# An antibody Fv against a Synechococcus Nif11 domain

The antibody Fv in this study covered a largely helical surface of a Nif11 domain-containing protein from an unclassified Synechococcus. On that surface, a cluster of tryptophans lay beside a patch of aliphatic side chains, with polar and charged residues among them.

Target sequence: MDPRSLPVARRVALLVQALDGAKKTNEALARCSNGEEMLDVLLGASQKLGLGLTREQLSNTPPIRDWVWWKNKEAPITIGR

Starting Fv: VH: QVQLVQSGAEVKKPGSSVKVSCKASGGSFIGSIFSWVRQAPGQGLEWMGWIMLNSGRTNYAQKFQGRVIITADESSNTAYMELNSLKSEDTAVYYCAKDPGLAQMLITGIGPGAFNIWGQGTMVTVSS VL: DIVLTQTPLSLPVSLGDQASISCRSSQSLLHSSGSTFLHWYLQKPGQSPKLLIYKVSNRFSGVPDRFSGSGSGTDFTLKISRVEAEDLGVYFCSQASESPTITFGAGTKLELK

In silico complex, binder last:
């Protein structure tokens, strides 16, 4: 069955479920400084799992949306570039 | 079962410093954020700052900026809070607290900033 | 920093009463993300605080359904439909919507008349 045919919320749930025990991915997420870095890691995981999730789909879907938003509020002041 | 166990009570003189430890055990702490919260006798809760265990990044409440230093030892899952230039007004119970680790926050939806696990508290008494 | 104002500061009740505790924020906690990180804790005498409600209205694991949270923007309420003896203690609201700062309300003491 092609997981890309599932609703976005179900594919996000599959991605989140796959994080349980995924040591390298969880270590990468733990070291992210902002929500953009977190989305980059999660996009990579989605591609590896064949889920076909886009950045917009990830950032708009709970619980990823809440954590990305919160991580972005923690970001330090960025000096341009 | 995840637990936070803090170091014992301390009696300090004004002008000195105190360092309280908080050791986490009973689970995985990848992506954990440890907060320090104090409570003066008969008073409310006052957030002091946090540290991200894996990166060492800290953020401090404005009131404590310059007096508090929060550190962590990733290998032992231990956070520390050091408060300098103590005054009698710093007499309080000091708690460490954490929200769920990153994977559990994503799975459960709890957090961020929802402290589901608290240490037992450490009484620090500042008297001359 | 965001200031959370709780009312009342002391709430005398009889067992079985309905209780209502207010938390008002100095600025809106509703952000474009759609989530509001307002939480409620109970601290019983001699104990550490315990999480009751996270993100306005979600009961934490093991919290009885007589506890409910509601509100949006600047105004939030914790309700207890029928107060029991184990509910006595001090209730705190907190917010994490203005990262990196977390703030607590001053507390509401729920006590017997």
């Amino acid at each position: 069955m092609d997981p890309r045919s599932l609703p976005v919320a179900r594919r996000v749930a599959l991605l989140v479920q796959a994080l349980d025990g995924a040591k390298k991915t969880n270590e990468a997420l733990a070291r992210c400084s902002n929500g953009e870095e977190m989305l980059d890691v999660l996009l990579g995981a989605s591609q590896k799992l064949g889920l076909g999730l886009t950045r917009e789909q990830l950032s708009n879907t709970p619980p990823i949306r809440d954590w990305v938003w919160w991580k972005n509020k923690e970001a330090p002041i960025t000096i341009g570039r | 079962q995840v637990q936070l166990v803090q170091s014992g009570a301390e009696v300090k003189k004004p002008g000195s410093s105190v360092k309280v430890s908080c050791k986490a055990s009973g689970g995985s702490f990848i992506g954990s954020i440890f907060s320090w919260v104090r409570q003066a006798p008969g008073q409310g809760l006052e957030w002091m700052g946090w540290i991200m265990l894996n990166s060492g990044r800290t953020n401090y409440a404005q009131k404590f900026q310059g007096r508090v230093i929060i550190t962590a030892d990733e290998s032992s899952n231990t956070a520390y809070m050091e408060l300098n230039s103590l005054k009698s007004e710093d007499t309080a119970v000091y708690y460490c607290a954490k929200d769920p680790g990153l994977a559990q926050m994503l799975i459960t939806g709890i957090g961020p900033g929802a402290f589901n696990i608290w240490g037992q508290g450490t009484m620090v008494t500042v008297s001359s | 920093d965001i200031v959370l104002t709780q009312t009342p500061l002391s709430l005398p009740v009889s067992l079985g009463d309905q209780a209502s505790i207010s938390c008002r924020s100095s600025q809106s906690l509703l952000h474009s993300s759609g989530s509001t990180f307002l939480h409620w804790y109970l601290q019983k005498p001699g104990q550490s605080p315990k999480l009751l409600i996270y993100k306005v209205s979600n009961r934490f694991s093991g919290v009885p359904d007589r506890f409910s949270g509601s509100g949006s923007g600047t105004d939030f309420t914790l309700k207890i439909s029928r107060v029991e003896a184990e509910d006595l203690g001090v209730y705190f609201c907190s917010q994490a919507s203005e990262s990196p700062t977390i703030t607590f309300g001053a507390g509401t003491k729920l006590e017997l008349k």

All structures and outcomes described here were predicted by computation, and none was measured. Residues are numbered sequentially along each chain, not by an antibody scheme. Binder residues are marked heavy or light, and unmarked residues belong to the target.

At the start, heavy CDR-H3 lay against W67 and nearby aliphatic residues, while heavy I33 and heavy W50 met W70. Light CDR-L1 covered D66 and W69. Salt bridges joined light K55 to D66 and heavy E74 to R31. Each candidate was built on the best design so far, called the working design, and compared with it.

## 1. Heavy M105->R

In silico, heavy M105->R lowered affinity for the target. The methionine, in CDR-H3, had rested against W67, a natural pairing of a flexible nonpolar chain with an indole ring. The arginine variant could not be placed reliably, so its contacts offered no explanation. The starting Fv remained the working design.

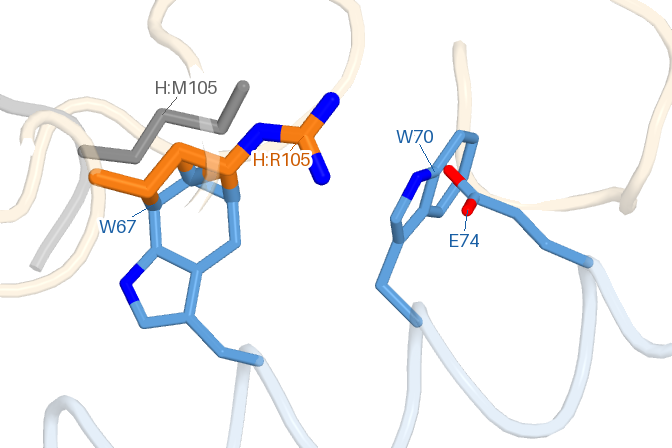
Heavy M105->R near target W67, W70 and E74, with the old side chain gray, the new one orange and target residues blue, as in all close-ups. These views use one predicted model apiece and draw its polar contacts as dashes; the description keeps to bonds found in a majority of the models.

## 2. Heavy A103->P

The heavy A103->P variant's predicted engagement with the target intensified greatly. In CDR-H3, alanine had only grazed N26, whereas proline settled against both L19 and N26, and neighboring heavy L102 reached A30. The proline ring probably supplied useful nonpolar surface, and its restricted backbone may have steadied the loop. The mutation was carried forward.

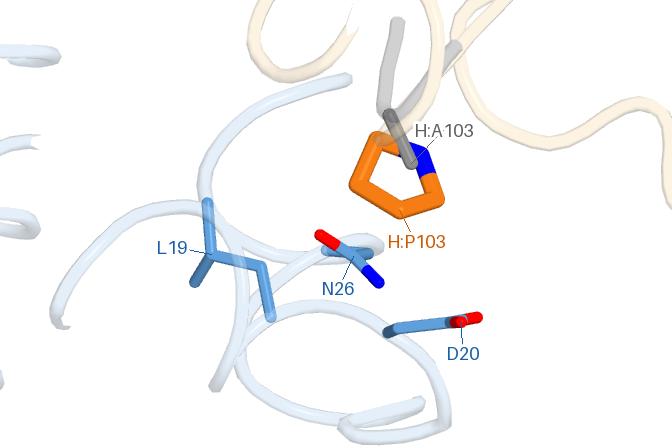
Heavy A103->P with target L19, D20 and N26.

## 3. Heavy I107->R

The heavy I107->R variant was predicted to bind far worse. This CDR-H3 position exchanged nonpolar contact with V16 for a salt bridge to D20, and light H31 gained a hydrogen bond to W69. Charged groups must shed water to pair, so the bridge may have been poor compensation for the lost packing. The mutation was set aside.

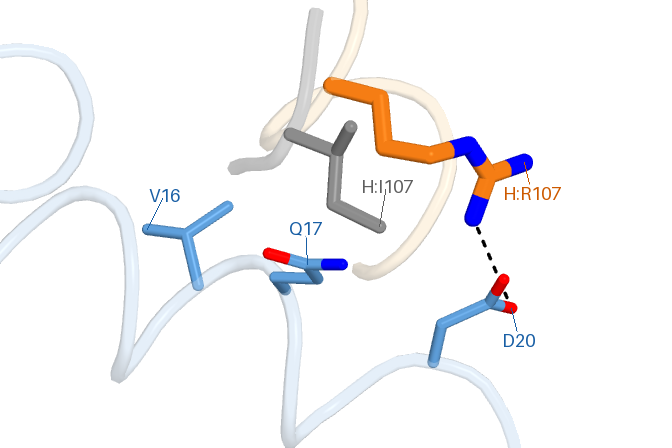
Heavy I107->R with target V16, Q17 and D20.

## 4. Heavy G31->L

In the heavy G31->L variant, modelled recognition of the target was poorer. The CDR-H1 glycine had scarcely met A30, while leucine reached L29, A30, M38 and W67. However, heavy I30 left E27, heavy N54 lost its backbone hydrogen bond to R31, and heavy M52 shifted from E74 to K71. The added bulk apparently displaced its neighbors, and glycine was retained.

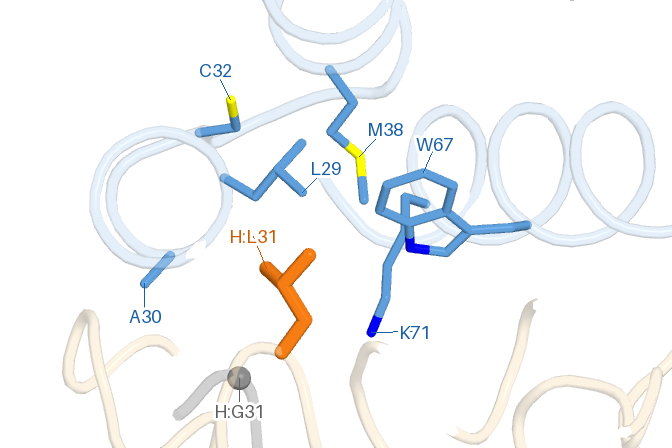
Heavy G31->L among target L29, A30, C32, M38, W67 and K71.

## 5. Heavy M105->R

Heavy M105->R, now made alongside heavy P103, was predicted to perform better than the working design. Arginine lay against W67 as methionine had, and its cationic group is chemically suited to an aromatic partner. Elsewhere, heavy R57 formed a salt bridge with E74, heavy M52 met K71, and heavy P103 reached D20.

The mutation was kept. Its contrast with candidate 1 suggested that the proline had prepared the loop to accommodate arginine.

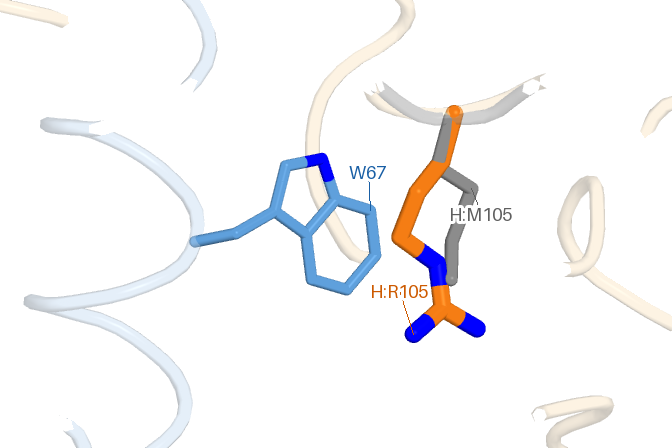
Heavy M105->R beside target W67.

## 6. Heavy I107->R

Made on the updated working design, heavy I107->R sharply lowered computed affinity. Isoleucine had only brushed V16 and D20 here, and arginine again paired with D20. Heavy R57 gave up its salt bridge to E74 while gaining packing and a hydrogen bond at target S33, and heavy M52 left K71. With little local packing to lose, the cost may have come from this wider adjustment. The candidate was dropped.

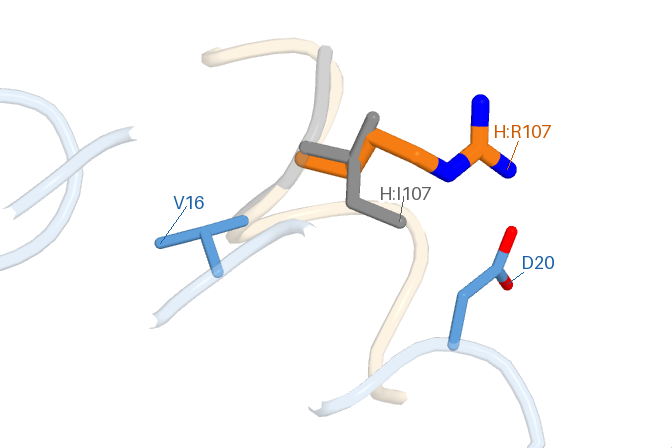
Heavy I107->R with target V16 and D20.

## 7. Heavy R57->K

The heavy R57->K variant's engagement was expected to remain about steady. In CDR-H2, arginine had contacted E74 and P76, formed a salt bridge with E74, and hydrogen-bonded to the target backbone at S33 and E74. Lysine preserved only the S33 bond and the E74 packing. Heavy I33 gained W67, while heavy P103 lost D20. The fuller arginine network thus seemed dispensable, but the working design stayed unchanged.

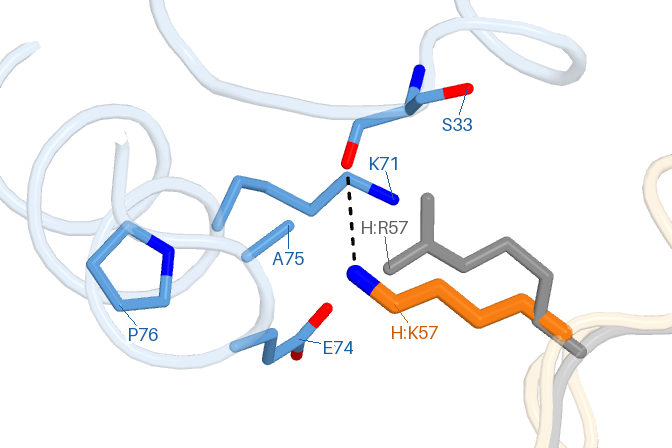
Heavy R57->K near target S33, K71, E74, A75 and P76.

## 8. Heavy L106->I

For heavy L106->I, modelled binding was far worse. The CDR-H3 leucine had fitted against V16, I64 and W67, and isoleucine exchanged I64 for L19. Heavy R105 gained a backbone hydrogen bond to W67, but heavy I30 left N26, heavy P103 left D20, and heavy R57 lost its salt bridge to E74. Because these isomers differ in where they branch, shape probably mattered beyond hydrophobicity alone. Leucine stayed.

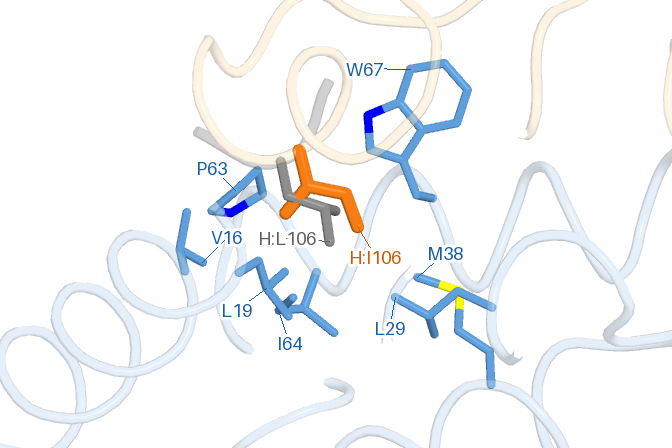
Heavy L106->I among target residues including V16, L19, I64 and W67.

## 9. Heavy M52->I + heavy D99->F + light F37->A + light S97->D

With heavy M52->I + heavy D99->F + light F37->A + light S97->D, predicted recognition was much poorer. Previously, heavy M52 had contacted K71 and E74, heavy D99 had met W67, light F37 had covered D66 and W69, and light S97 had skimmed W69. No trustworthy arrangement emerged for the new complex. Disturbed packing around the tryptophans was a plausible cause, but no single mutation could be blamed, and none was kept.

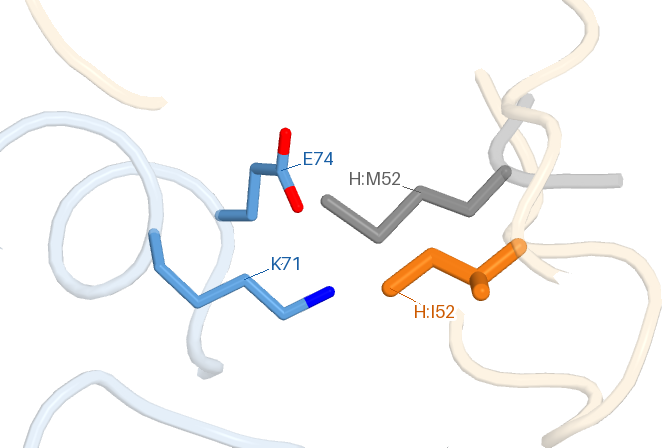
Heavy M52->I with target K71 and E74.

## 10. Light A96->L

The light A96->L variant was computed to perform roughly on par with the working design. The larger CDR-L3 side chain kept W70 and added W69. Heavy P112 also reached W69, heavy L106 met L19, and heavy R105 gained a backbone hydrogen bond to W67. Meanwhile, heavy I30 lost N26 and E27, and heavy W50 lost E74. Gains and losses appeared to cancel, and the candidate was not adopted.

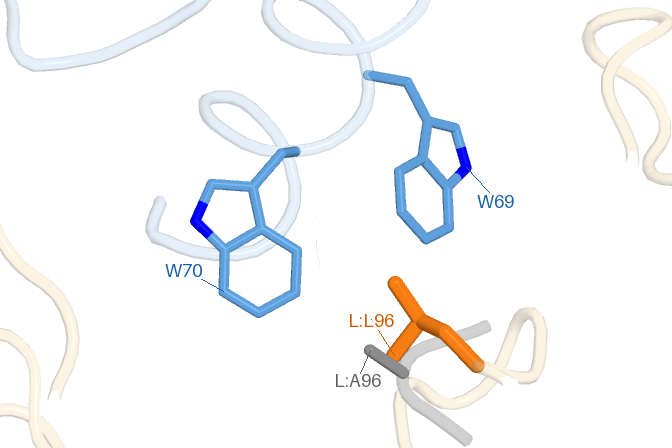
Light A96->L with target W69 and W70.

## 11. Heavy P112->W

In silico, heavy P112->W greatly reduced affinity. Both residues lay against W67 and W70 from CDR-H3, but with tryptophan present, heavy I110 lost its backbone hydrogen bond to W67. The compact proline may have supported a loop shape that allowed this bond, a role that a large aromatic ring did not fill. Proline was retained.

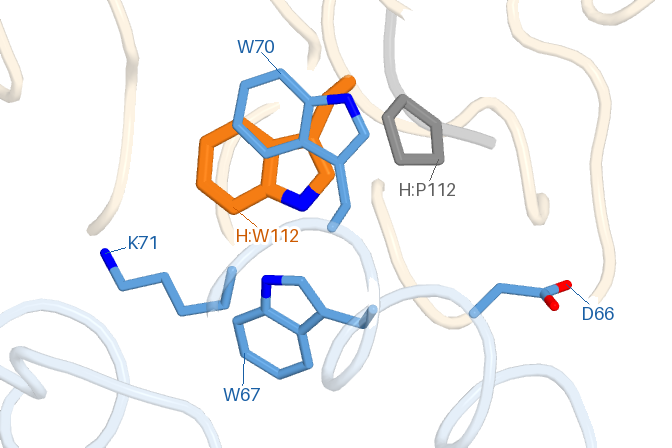
Heavy P112->W with target D66, W67, W70 and K71.

## 12. Heavy D99->Y + heavy G109->D + heavy I110->S + light S35->V

With heavy D99->Y + heavy G109->D + heavy I110->S + light S35->V, predicted engagement faded severely. In the working design, W67 had received packing from heavy D99 and a backbone hydrogen bond from heavy I110, while heavy G109 had just reached P63. Light S35 had hydrogen-bonded to R65 and D66, which a valine side chain cannot do. The variant's position on the target was too uncertain to reveal which changes mattered, and all were discarded.

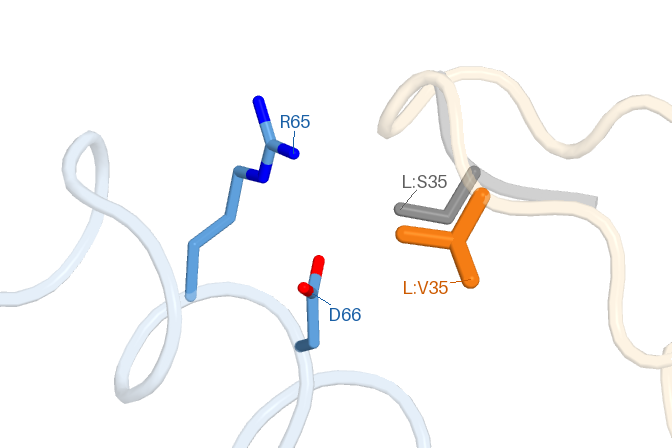
Light S35->V with target R65 and D66.

## 13. Heavy R105->I

The heavy R105->I variant was expected to bind worse. Isoleucine still touched W67, and heavy L106 gained L19. Heavy I30 moved from N26 to A30, while heavy N54 traded its A30 packing and backbone hydrogen bond to R31 for a bond to the A30 backbone. Once heavy P103 was present, arginine had outranked both methionine and isoleucine, suggesting that its length or charge helped. It remained in place.

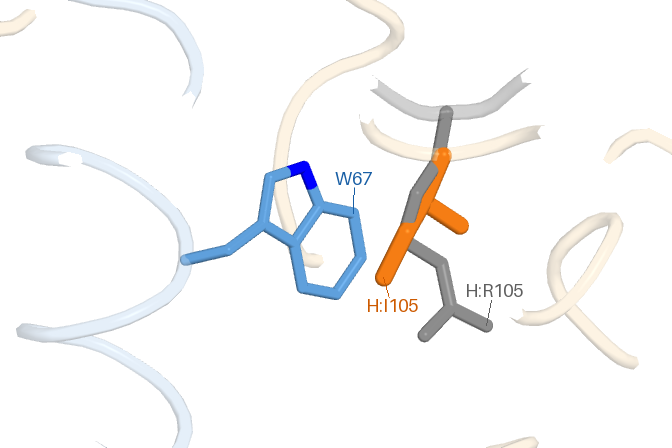
Heavy R105->I beside target W67.

## 14. Heavy I30->V

In the heavy I30->V variant, modelled recognition was essentially intact. Valine preserved the CDR-H1 contacts with N26 and E27, and no others changed. The extra carbon of isoleucine seemed to contribute little against these polar helix residues. The working design was left as it was.

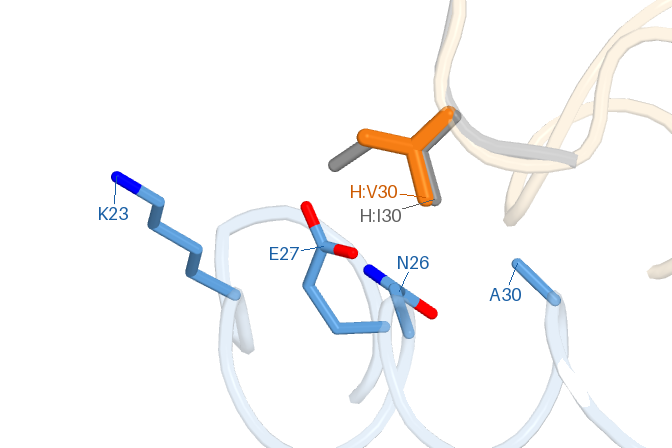
Heavy I30->V with target K23, N26, E27 and A30.

## 15. Heavy I30->L

The heavy I30->L variant was predicted to perform about as well as the working design. Leucine kept N26 and E27 and added A30. Heavy L106 gained L19, but heavy L102 lost N26 and heavy P103 lost D20. Taken with the valine result, this suggested a position tolerant of different aliphatic shapes. Isoleucine stayed.

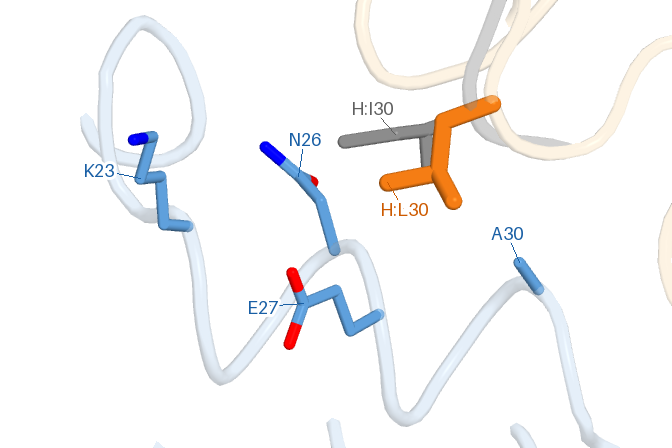
Heavy I30->L with target K23, N26, E27 and A30.

## 16. Heavy R57->K + heavy Q104->E + heavy I107->R + light A96->L

Together, heavy R57->K + heavy Q104->E + heavy I107->R + light A96->L greatly raised computed affinity. Heavy K57 only brushed E74 and P76, giving up the arginine's polar bonds, and neither residue at heavy 104 in CDR-H3 held a steady target contact. Heavy R107 rested against V16, which isoleucine had only grazed, and formed no bridge to D20. Light L96 added W69 to its W70 contact. Heavy P112 gained D66 and W69, heavy I33 gained W67, and heavy M52 lost K71.

Singly, heavy R57->K and light A96->L had been about neutral and heavy I107->R strongly unfavorable, while heavy Q104->E had not been tried. The glutamate might have balanced the loop's arginines, but no candidate isolated its contribution. The gain belonged to the combination, and all four mutations were carried forward.

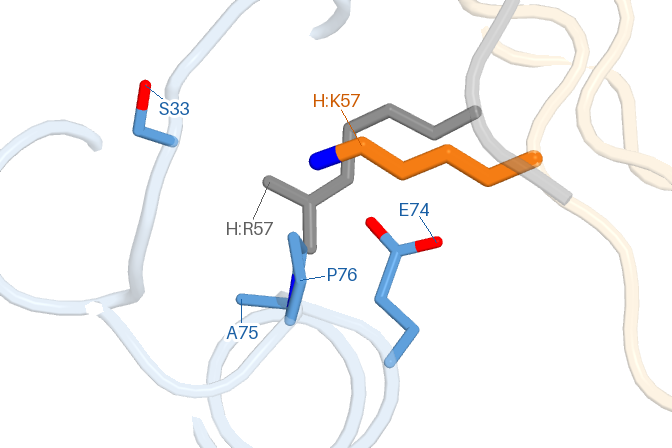
Heavy R57->K with target S33, E74, A75 and P76.

## 17. Light F37->L

The light F37->L variant's predicted engagement fell steeply. The CDR-L1 phenylalanine had lain against D66 and W69, whereas leucine found no lasting contact. Heavy I33 and heavy D99 also lost W67, and heavy L106 lost I64. The broad, flat ring therefore seemed to help seat both chains on the target, and it was retained.

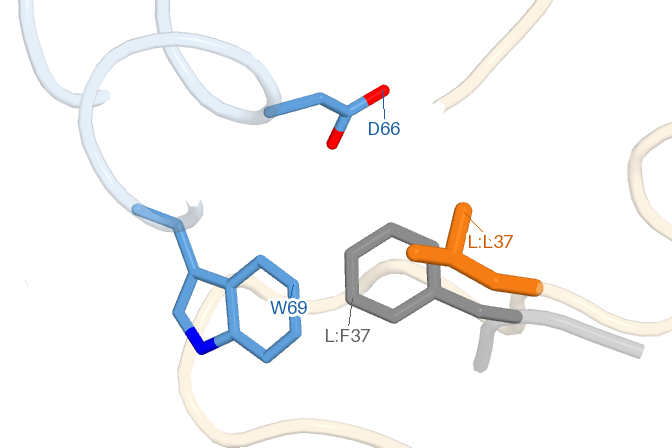
Light F37->L with target D66 and W69.

## 18. Heavy G111->N + heavy P112->G + light F37->S + light S97->D

For heavy G111->N + heavy P112->G + light F37->S + light S97->D, modelled binding was far worse. Heavy position 111 remained marginal, skimming D66 and W70 instead of D66 and W67. Heavy G112 lost the proline's hold on D66, W67, W69 and W70, light S37 lost D66 and W69, and light D97 lost a faint contact with W69.

Heavy K57 gained a hydrogen bond to the target's S33 backbone, but heavy I33 and heavy D99 left W67, and heavy L106 left I64. Removing both rings plausibly contributed, although the effects were not separable. The candidate was rejected.

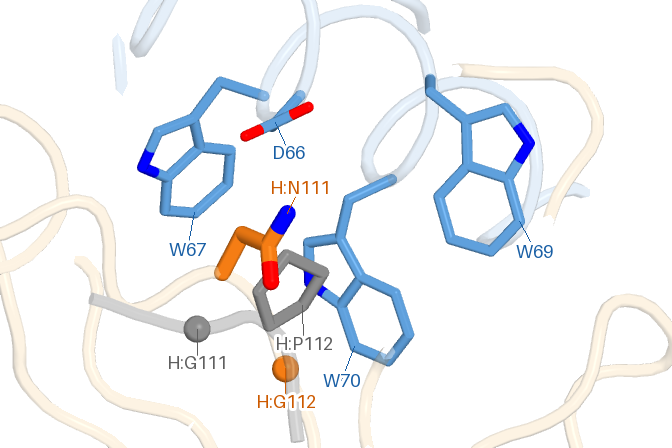
Heavy P112->G + heavy G111->N with target D66, W67, W69 and W70.

## The final design and the target's preferences

Candidate 16 was the best overall and was predicted to bind far better than the starting Fv. It carried heavy R57->K + heavy A103->P + heavy Q104->E + heavy M105->R + heavy I107->R + light A96->L.

Final Fv: VH: QVQLVQSGAEVKKPGSSVKVSCKASGGSFIGSIFSWVRQAPGQGLEWMGWIMLNSGKTNYAQKFQGRVIITADESSNTAYMELNSLKSEDTAVYYCAKDPGLPERLRTGIGPGAFNIWGQGTMVTVSS VL: DIVLTQTPLSLPVSLGDQASISCRSSQSLLHSSGSTFLHWYLQKPGQSPKLLIYKVSNRFSGVPDRFSGSGSGTDFTLKISRVEAEDLGVYFCSQLSESPTITFGAGTKLELK

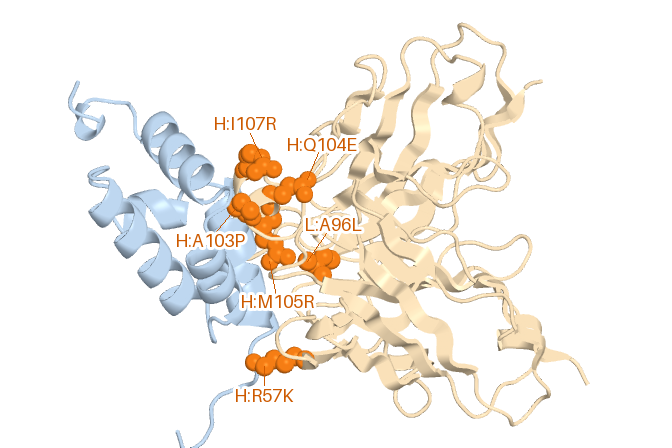
The final complex, with the target pale blue, the binder pale orange and side chains that differ from the start as orange spheres.

The predictions favored a close fit around W67, W69 and W70, with an aromatic ring at light 37, proline at heavy 112 and a backbone hydrogen bond from heavy I110. Toward V16, L19 and I64, they favored proline at heavy 103 and leucine at heavy 106. With that proline present, arginine was preferred at heavy 105. Polar contacts from light S35 and light K55 to D66, and from heavy N54 and heavy E74 to R31, were present in both the starting and final designs, although their individual value was not isolated.

Heavy 30 accepted isoleucine, valine or leucine, heavy 57 either arginine or lysine, and light 96 either alanine or leucine. Arginine at heavy 107 was favored only in the combination with heavy K57, heavy E104 and light L96, where it lay against V16.

The predictions argued against shrinking light F37, replacing heavy P112, moving the branch of heavy L106 or adding bulk at heavy G31. A new salt bridge or extra local packing was no assurance of improvement, and the same mutation could fare very differently according to the residues around it.